A histidine on a loop of the target, a DUF3221 domain-containing protein from Bacillaceae, sat among side chains from two loops of the starting binder, a nanobody. All structures and binding effects described here were predicted by computation, and none was measured.

Target sequence: MIRMAAVILLFNSLLLPGCMQTSVPDDHPHLFGTVVDHQHSHGRIQIRTDRDESEQQLIWLIEHLDSVIVASDEQPVTVSSVRRGMEVEVWVMDPESMEEQRRAVIDTMVVYETN

Starting nanobody: EVQLVESGGGLVQPGGSLRLSCTASGMFGRGYEIGWYRQAPGNQRELAATISSTGRTKYADSVKGRFTISRDKNTVYLQMNSLKPEDTAVYYCHLLRLGWLKPDGDYWGQGTQVTVSS

The predicted pose of the binder on its target:
């Protein structure tokens, strides 16, 4: 008998067995970048968003209580599992505040392993 | 400049299959979403399927389970199975270049006709 995990999922979800939780927004991400640094104990990850040398940006991403961080299969992961070299897609909570700042609060982030 | 070259459309009977392809060229960076939108006569253009540069896929509800998007380097494929007359449309390849804060490039192919009729 599958013990607690299967029963808990049936009670806590949409009552749809086999349904994958989807926490990733339907719209396109605000940022795409590569992790270049981190301060996991403070819930912070630095990414480089670049398409060519003239547009390279370094952004600090801040974890919030409501932040959702998932792997490519949409399974939740902790911010401590996010390492240098990983690529990320990020939806931020207040994109307007980023125009003059190099910091953003994570709404949702999808993390990908490096090649 | 980004260019998208589509192929694979045609006429097929209901229940049949088609495979569309789109090859992207030019400078679109490492962060992008590429895929297919479709437009039936008299309707607005709507999403069918997209895949990100990292492999994350998204499908319209009307095609889930029947269409599969995949990517090999700069070429994206849409495998369309169990085709229905409702799938008749012009299918456009679309590339959205992800930028800082918001997309900074939006590119469309010329479109390829898919017709599903008996």
């Amino acid at each position: 008998m599958i013990r607690m995990a299967a029963v808990i999922l049936l009670f806590n979800s949409l009552l749809l067995p086999g349904c994958m939780q989807t926490s990733v927004p339907d719209d396109h991400p605000h940022l795409f970048g590569t992790v270049v640094d981190h301060q996991h104990s403070h819930g912070r990850i630095q990414i480089r968003t670049d398409r060519d040398e003239s547009e390279q940006q370094l952004i600090w991403l801040i974890e919030h209580l409501d932040s959702v961080i998932v792997a490519s299969d949409e399974q939740p992961v902790t911010v401590s599992s996010v390492r240098r070299g990983m690529e990320v897609e990020v939806w931020v909570m207040d994109p307007e505040s980023m125009e003059e700042q190099r910091r953003a609060v994570i709404d949702t982030m999808v993390v990908y392993e490096t090649n | 400049e980004v260019q998208l070259v589509e192929s694979g459309g045609g006429l097929v009977q209901p229940g049949g299959s088609l495979r569309l392809s789109c090859t992207a060229s030019g400078m679109f960076g490492r962060g992008y979403e590429i895929g297919w939108y479709r437009q039936a006569p008299g309707n607005q253009r709507e999403l069918a399927a997209t895949i990100s540069s990292t492999g994350r896929t998204k499908y319209a509800d009307s095609v889930k389970g029947r269409f599969t998007i995949s990517r090999d380097k700069n070429t994206v494929y849409l495998q369309m199975n169990s085709l229905k007359p409702e799938d008749t449309a012009v299918y456009y390849c679309h590339l959205l270049r992800l930028g800082w804060l918001k997309p900074d490039g939006d590119y469309w192919g010329q479109g390829t006709q898919v017709t599903v009729s008996s």

With each chain numbered sequentially rather than by an antibody scheme, that histidine was the target's H28. The site continued across neighboring strands and was rich in acidic residues. The starting design served as the first lead.

## G99D in CDR3

The binder's G99 only grazed the target's H30 and R51. Predicted binding after G99D was worse than that of the current lead. The mutant could not be placed with confidence, so the cause was uncertain. Aspartate may have restricted a flexible backbone or brought unwelcome charge to an acidic surface.

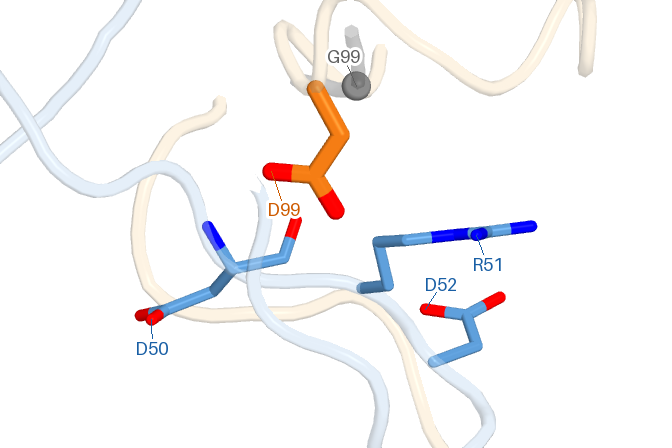
G99D near the target's D50, R51 and D52, with the old side chain gray, the new one orange and target residues blue. Dashes in these pictures mark polar contacts in a single prediction; a bond that most other predictions lack is treated as absent in the text.

## P103W in CDR3

The binder's P103 rested against the target's H28. In silico, P103W lowered affinity for the target. No reliable pose emerged to explain this, although replacing a compact, rigid proline with a bulky indole could have disturbed the loop.

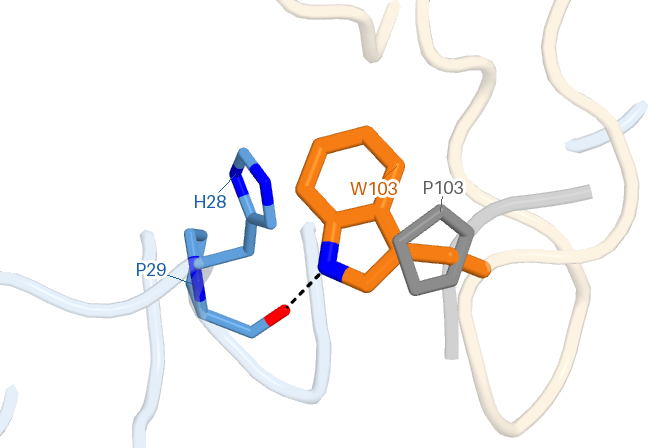
P103W beside the target's H28 and P29.

## F28Y and W100F

This mutant combined F28Y in CDR1 with W100F in CDR3. The binder's F28 had no lasting contact, while its W100 packed against the target's L31, Q57, I59 and M98. The bottom line was improved predicted binding, and both mutations entered the current lead.

Y28 reached the target's D52, and F100 kept the same partners as tryptophan except for trading M98 for E99. The binder's R30 lost its bonds to the target's T34 and D50 but packed against E87. The smaller ring may have fitted better, though neither mutation could be credited alone.

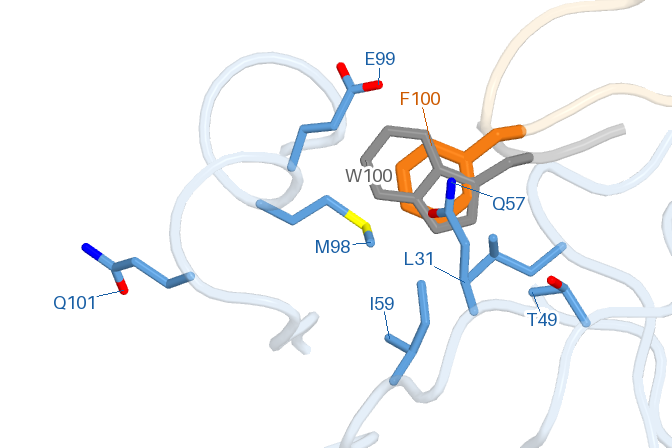
W100F among the target's L31, Q57, I59, M98 and E99.

## S52R in CDR2

The binder's S52 hardly reached the target's E89. S52R was a predicted upgrade to binding and was carried forward. Arginine lay along E89 and formed a salt bridge with it, probably because it had the length and positive charge that serine lacked. The binder's R56 also gained a salt bridge to the target's E74, and its E33 a hydrogen bond to H28.

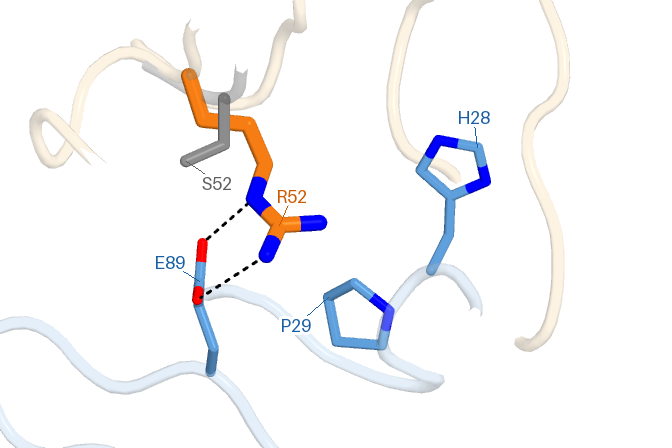
S52R with the target's E89, H28 and P29.

## D104F in CDR3

The binder's D104 formed a salt bridge with the target's R51 but also lay near the like charge of E55. Modelled binding was enhanced by D104F, which joined the current lead.

The ring packed along the target's D50, R51, D52 and E53, and the binder's R97 gained salt bridges to D50 and E53. Broad packing and the removal of an acid from an acidic neighborhood apparently outweighed the lost salt bridge.

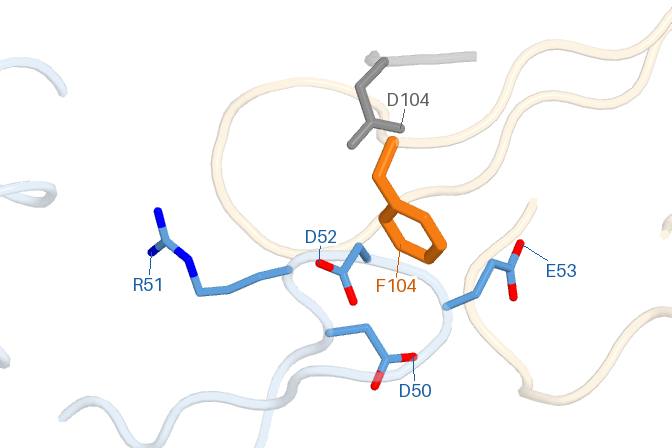
D104F alongside the target's D50, R51, D52 and E53.

## F100T in CDR3

In the current lead, the binder's F100 packed against the target's L31, T49, R51, Q57, I59, M98 and E99, and its backbone hydrogen-bonded to T49 and D50. F100T loosened the predicted grip. Threonine made hydrogen bonds to T49, Q57 and D50 but packed only on L31 and E99, suggesting that polar bonds could not replace the ring's wider coverage.

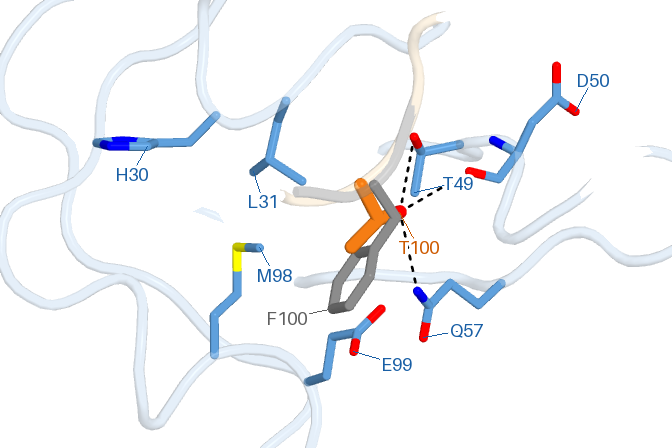
F100T among the target's L31, T49, D50, Q57 and E99.

## Y28F and L96P

Y28F restored the original CDR1 residue, and L96P changed CDR3. The binder's Y28 had only brushed the target's E53, while its L96 packed on H28. Computed binding was far worse than that of the current lead, and the mutant had no trustworthy pose. Proline may have distorted the base of CDR3, but the two effects could not be separated.

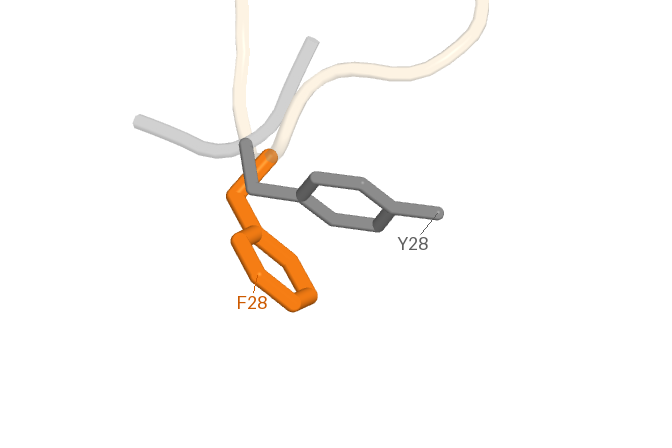
Y28F with the mutant laid onto the earlier design's pose, and no target residue close enough to draw.

## F100R in CDR3

F100R replaced the binder's ring that lay between the target's L31, I59, M98 and their neighbors. In silico, it lowered affinity sharply. Arginine formed a salt bridge with the target's E99 and a hydrogen bond to Q57 but lost I59 and M98. The binder's G99 also lost its backbone bonds to the target's F32 and T49. A charged group probably suited this partly hydrophobic pocket poorly, even with an acid in reach.

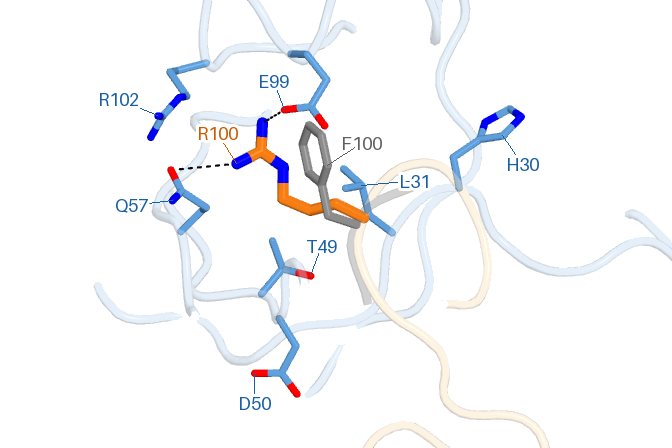
F100R among the target's L31, T49, Q57 and E99.

## T54N in CDR2

The binder's T54 packed against the target's F32, E89 and Y112 and hydrogen-bonded to E89. For T54N, the prediction came down to poorer binding. Asparagine bonded to both E89 and Y112 but no longer packed on F32 or E89. Threonine's compact, branched shape seemed to matter more than an extra hydrogen bond.

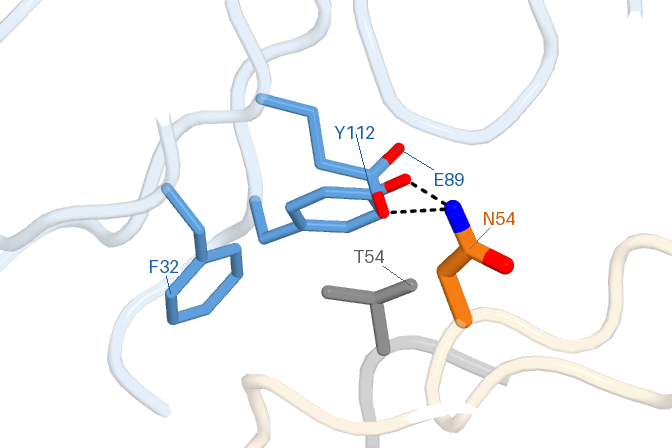
T54N beside the target's F32, E89 and Y112.

## R52S in CDR2

R52S returned the binder's R52, which packed and formed a salt bridge with the target's E89, to serine. It was a large downgrade to predicted binding. Serine scarcely touched E89, and the binder's R56 lost its salt bridge to the target's E74. This mirrored S52R and supported the inference that a long, positive side chain anchored CDR2.

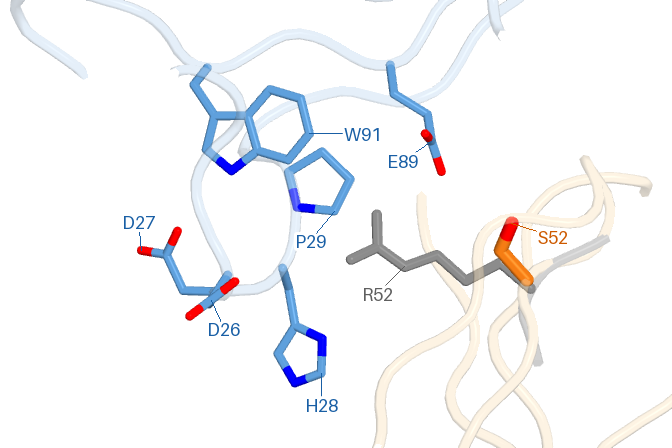
R52S with the target's E89, W91, H28 and P29.

## F104Y in CDR3

F104Y added a hydroxyl to the binder's ring lying along the target's D50 to E53. Predicted binding was diminished by it. Tyrosine packed on the same residues, so its own contacts did not explain the decline. The cost may have been indirect, since the binder's R97 lost its salt bridge to the target's D50, and its T54 lost the hydrogen bond to E89.

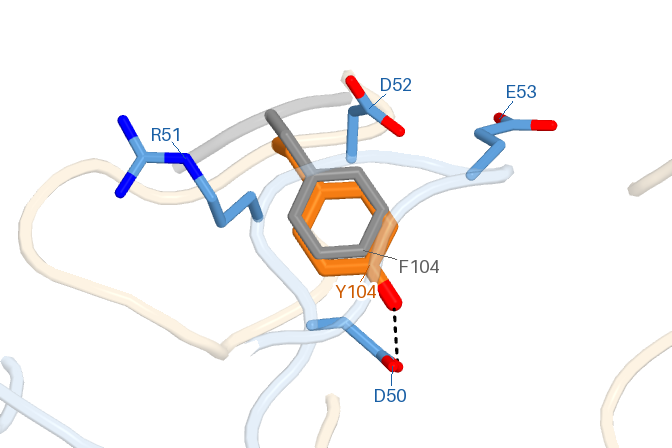
F104Y alongside the target's D50, R51, D52 and E53.

## L98F in CDR3

The binder's L98 made only glancing contact with the target's H28 and F32. L98F left the modelled grip about as it was, and the current lead kept leucine. The ring packed on both residues, but the binder's E33 lost its hold on H28 and its R97 lost the salt bridge to D50. Gains and losses plausibly cancelled.

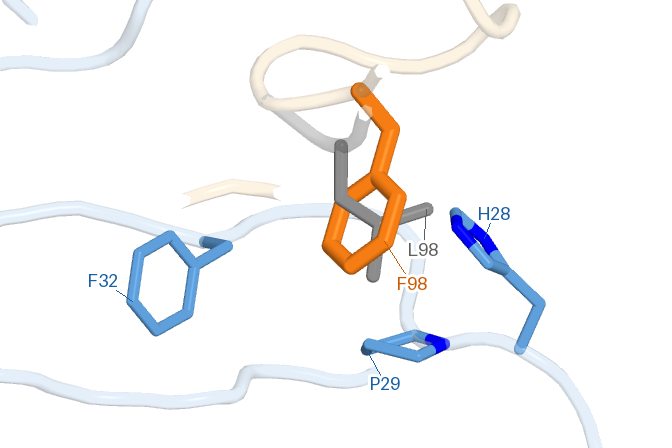
L98F near the target's H28, P29 and F32.

## G31P and L101K

This mutant paired G31P in CDR1 with L101K in CDR3. The binder's G31 skimmed the target's F32, while its L101 packed on P95, M98 and E99 and shared a backbone hydrogen bond with H30. Predicted binding fell far below that of the current lead.

Proline packed on F32. Lysine kept H30 and M98 and formed a salt bridge with E99 but lost P95, and the binder's E33 let go of the target's H28. A stiffened CDR1, a charge on a largely nonpolar patch, or both could have been responsible.

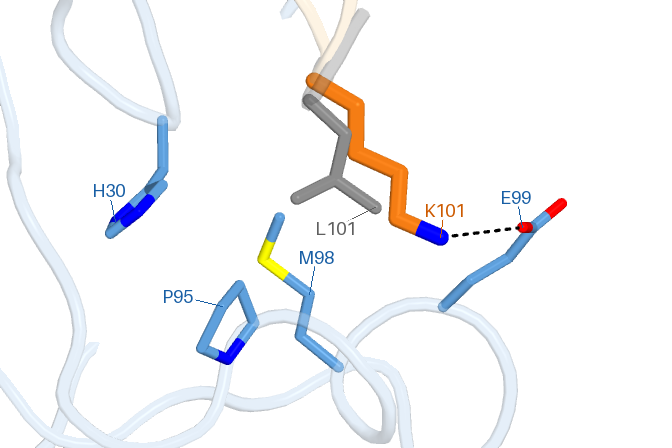
L101K beside the target's H30, P95, M98 and E99.

## R97K in CDR3

The binder's R97 formed salt bridges with the target's D50 and E53. In silico, R97K reduced affinity. Lysine kept the charge but held no steady contact, which suggested that spanning these acids took arginine's longer reach and broad guanidinium group.

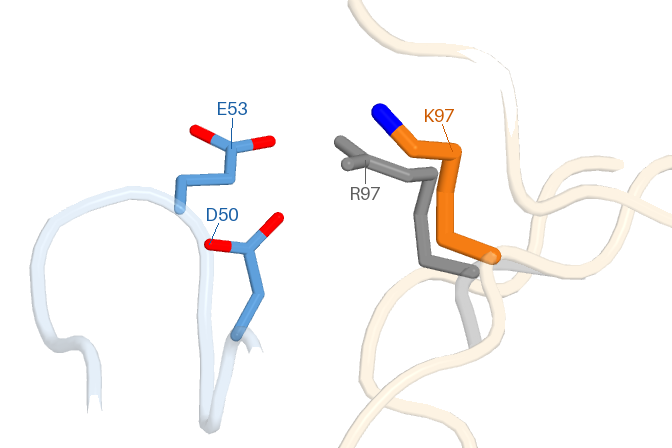
R97K near the target's D50 and E53.

## T54D in CDR2

T54D replaced the binder's threonine that touched the target's F32, E89 and Y112. The net result was poorer predicted binding. The binder adopted a different pose, in which aspartate had no stable partner. Repulsion from E89 was a plausible cause, though the change of pose left that uncertain.

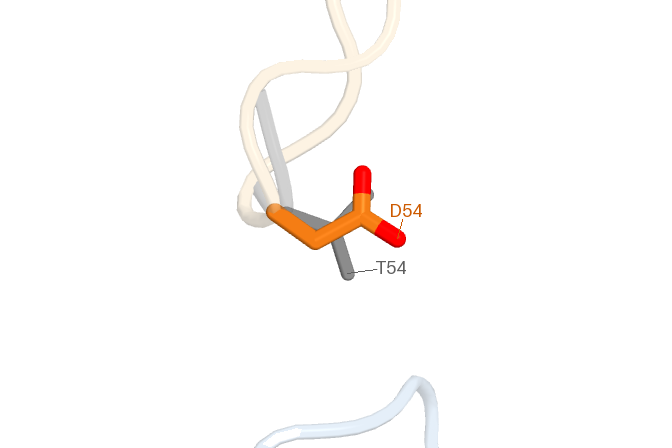
T54D with the old binder laid onto the new pose, and no target residue close enough to draw.

## G31E in CDR1

The binder's G31 lay just within touch of the target's F32. G31E amounted to a major downgrade in computed binding. Glutamate packed on F32 but placed its charge close to the target's D50. Repulsion, perhaps along with the loss of glycine's flexibility, likely outweighed the added contact.

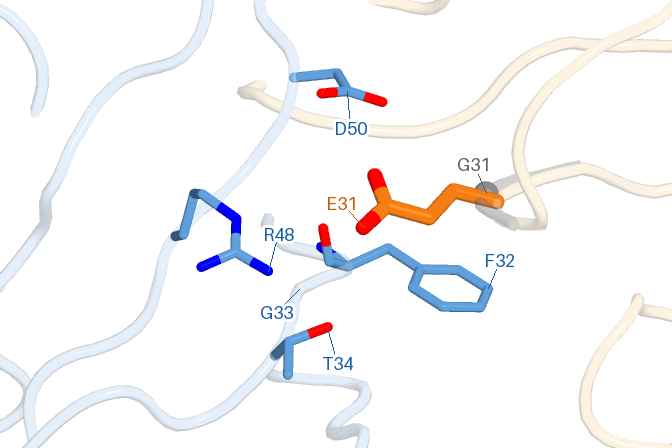
G31E near the target's F32, T34, R48 and D50.

## G99A and F100Y

G99A and F100Y each added a small group to CDR3. The backbone of the binder's G99 had bonded to the target's F32 and T49, and that of F100 to T49 and D50, with the ring filling the pocket by L31 and I59. Predicted binding was greatly diminished by the pair.

Alanine packed on D50, and tyrosine kept much of the ring's packing, but all of those backbone bonds disappeared. The segment may have had no room for extra atoms, although neither mutation was tested alone.

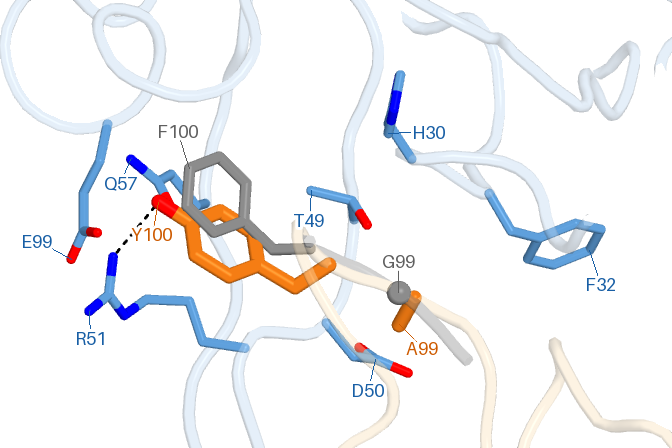
G99A and F100Y among the target's F32, T49, D50, R51, Q57 and E99.

## T54W in CDR2

T54W put a large ring where the binder's threonine met the target's F32, E89 and Y112. The predicted grip was loosened substantially. Tryptophan packed and hydrogen-bonded with E89 and Y112 but, like asparagine and aspartate, missed F32. The binder's R97 also lost its salt bridge to the target's E53. The bulk may have kept the binder from seating closely.

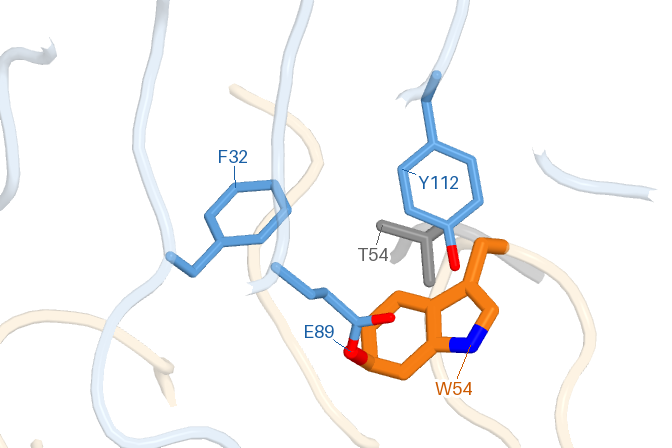
T54W beside the target's F32, E89 and Y112.

## What the predictions favored

The best design was the lead reached with D104F, which also carried F28Y, W100F and S52R. Its predicted binding was far better than that of the start, with moderate confidence in the modelled interface.

Final nanobody: EVQLVESGGGLVQPGGSLRLSCTASGMYGRGYEIGWYRQAPGNQRELAATIRSTGRTKYADSVKGRFTISRDKNTVYLQMNSLKPEDTAVYYCHLLRLGFLKPFGDYWGQGTQVTVSS

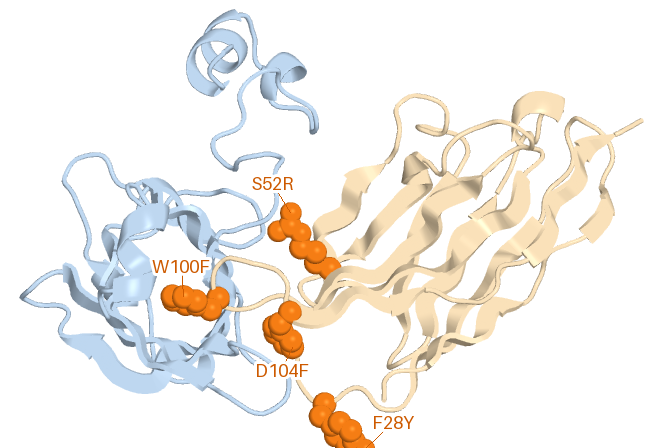
The whole final complex, with the target pale blue, the binder pale orange and side chains that differ from the start as orange spheres.

The predictions favored phenylalanine at binder position 100, in the pocket by the target's L31, I59 and M98, and at 104, along the target's D50 to E53. They favored arginine at binder positions 52, facing the target's E89, and 97, spanning D50 and E53. Compact threonine suited position 54, against the target's F32, E89 and Y112.

The binder's G99, F100 and L101 supplied backbone hydrogen bonds, its E33 and L96 held the target's H28, and its R30, R56 and K58 paired with further target acids. Position 98 accepted leucine or phenylalanine.

The predictions disfavored acids at binder positions 31, 54, 99 and 104, replacing the binder's G31, G99 or P103, and trading ring packing at 100 for polar bonds. New prolines and a lysine at 101 were suspect, though tested only in pairs. Even conservative mutations such as F104Y and R97K cost predicted affinity, so this target appeared to want close shape matching as well as complementary charge.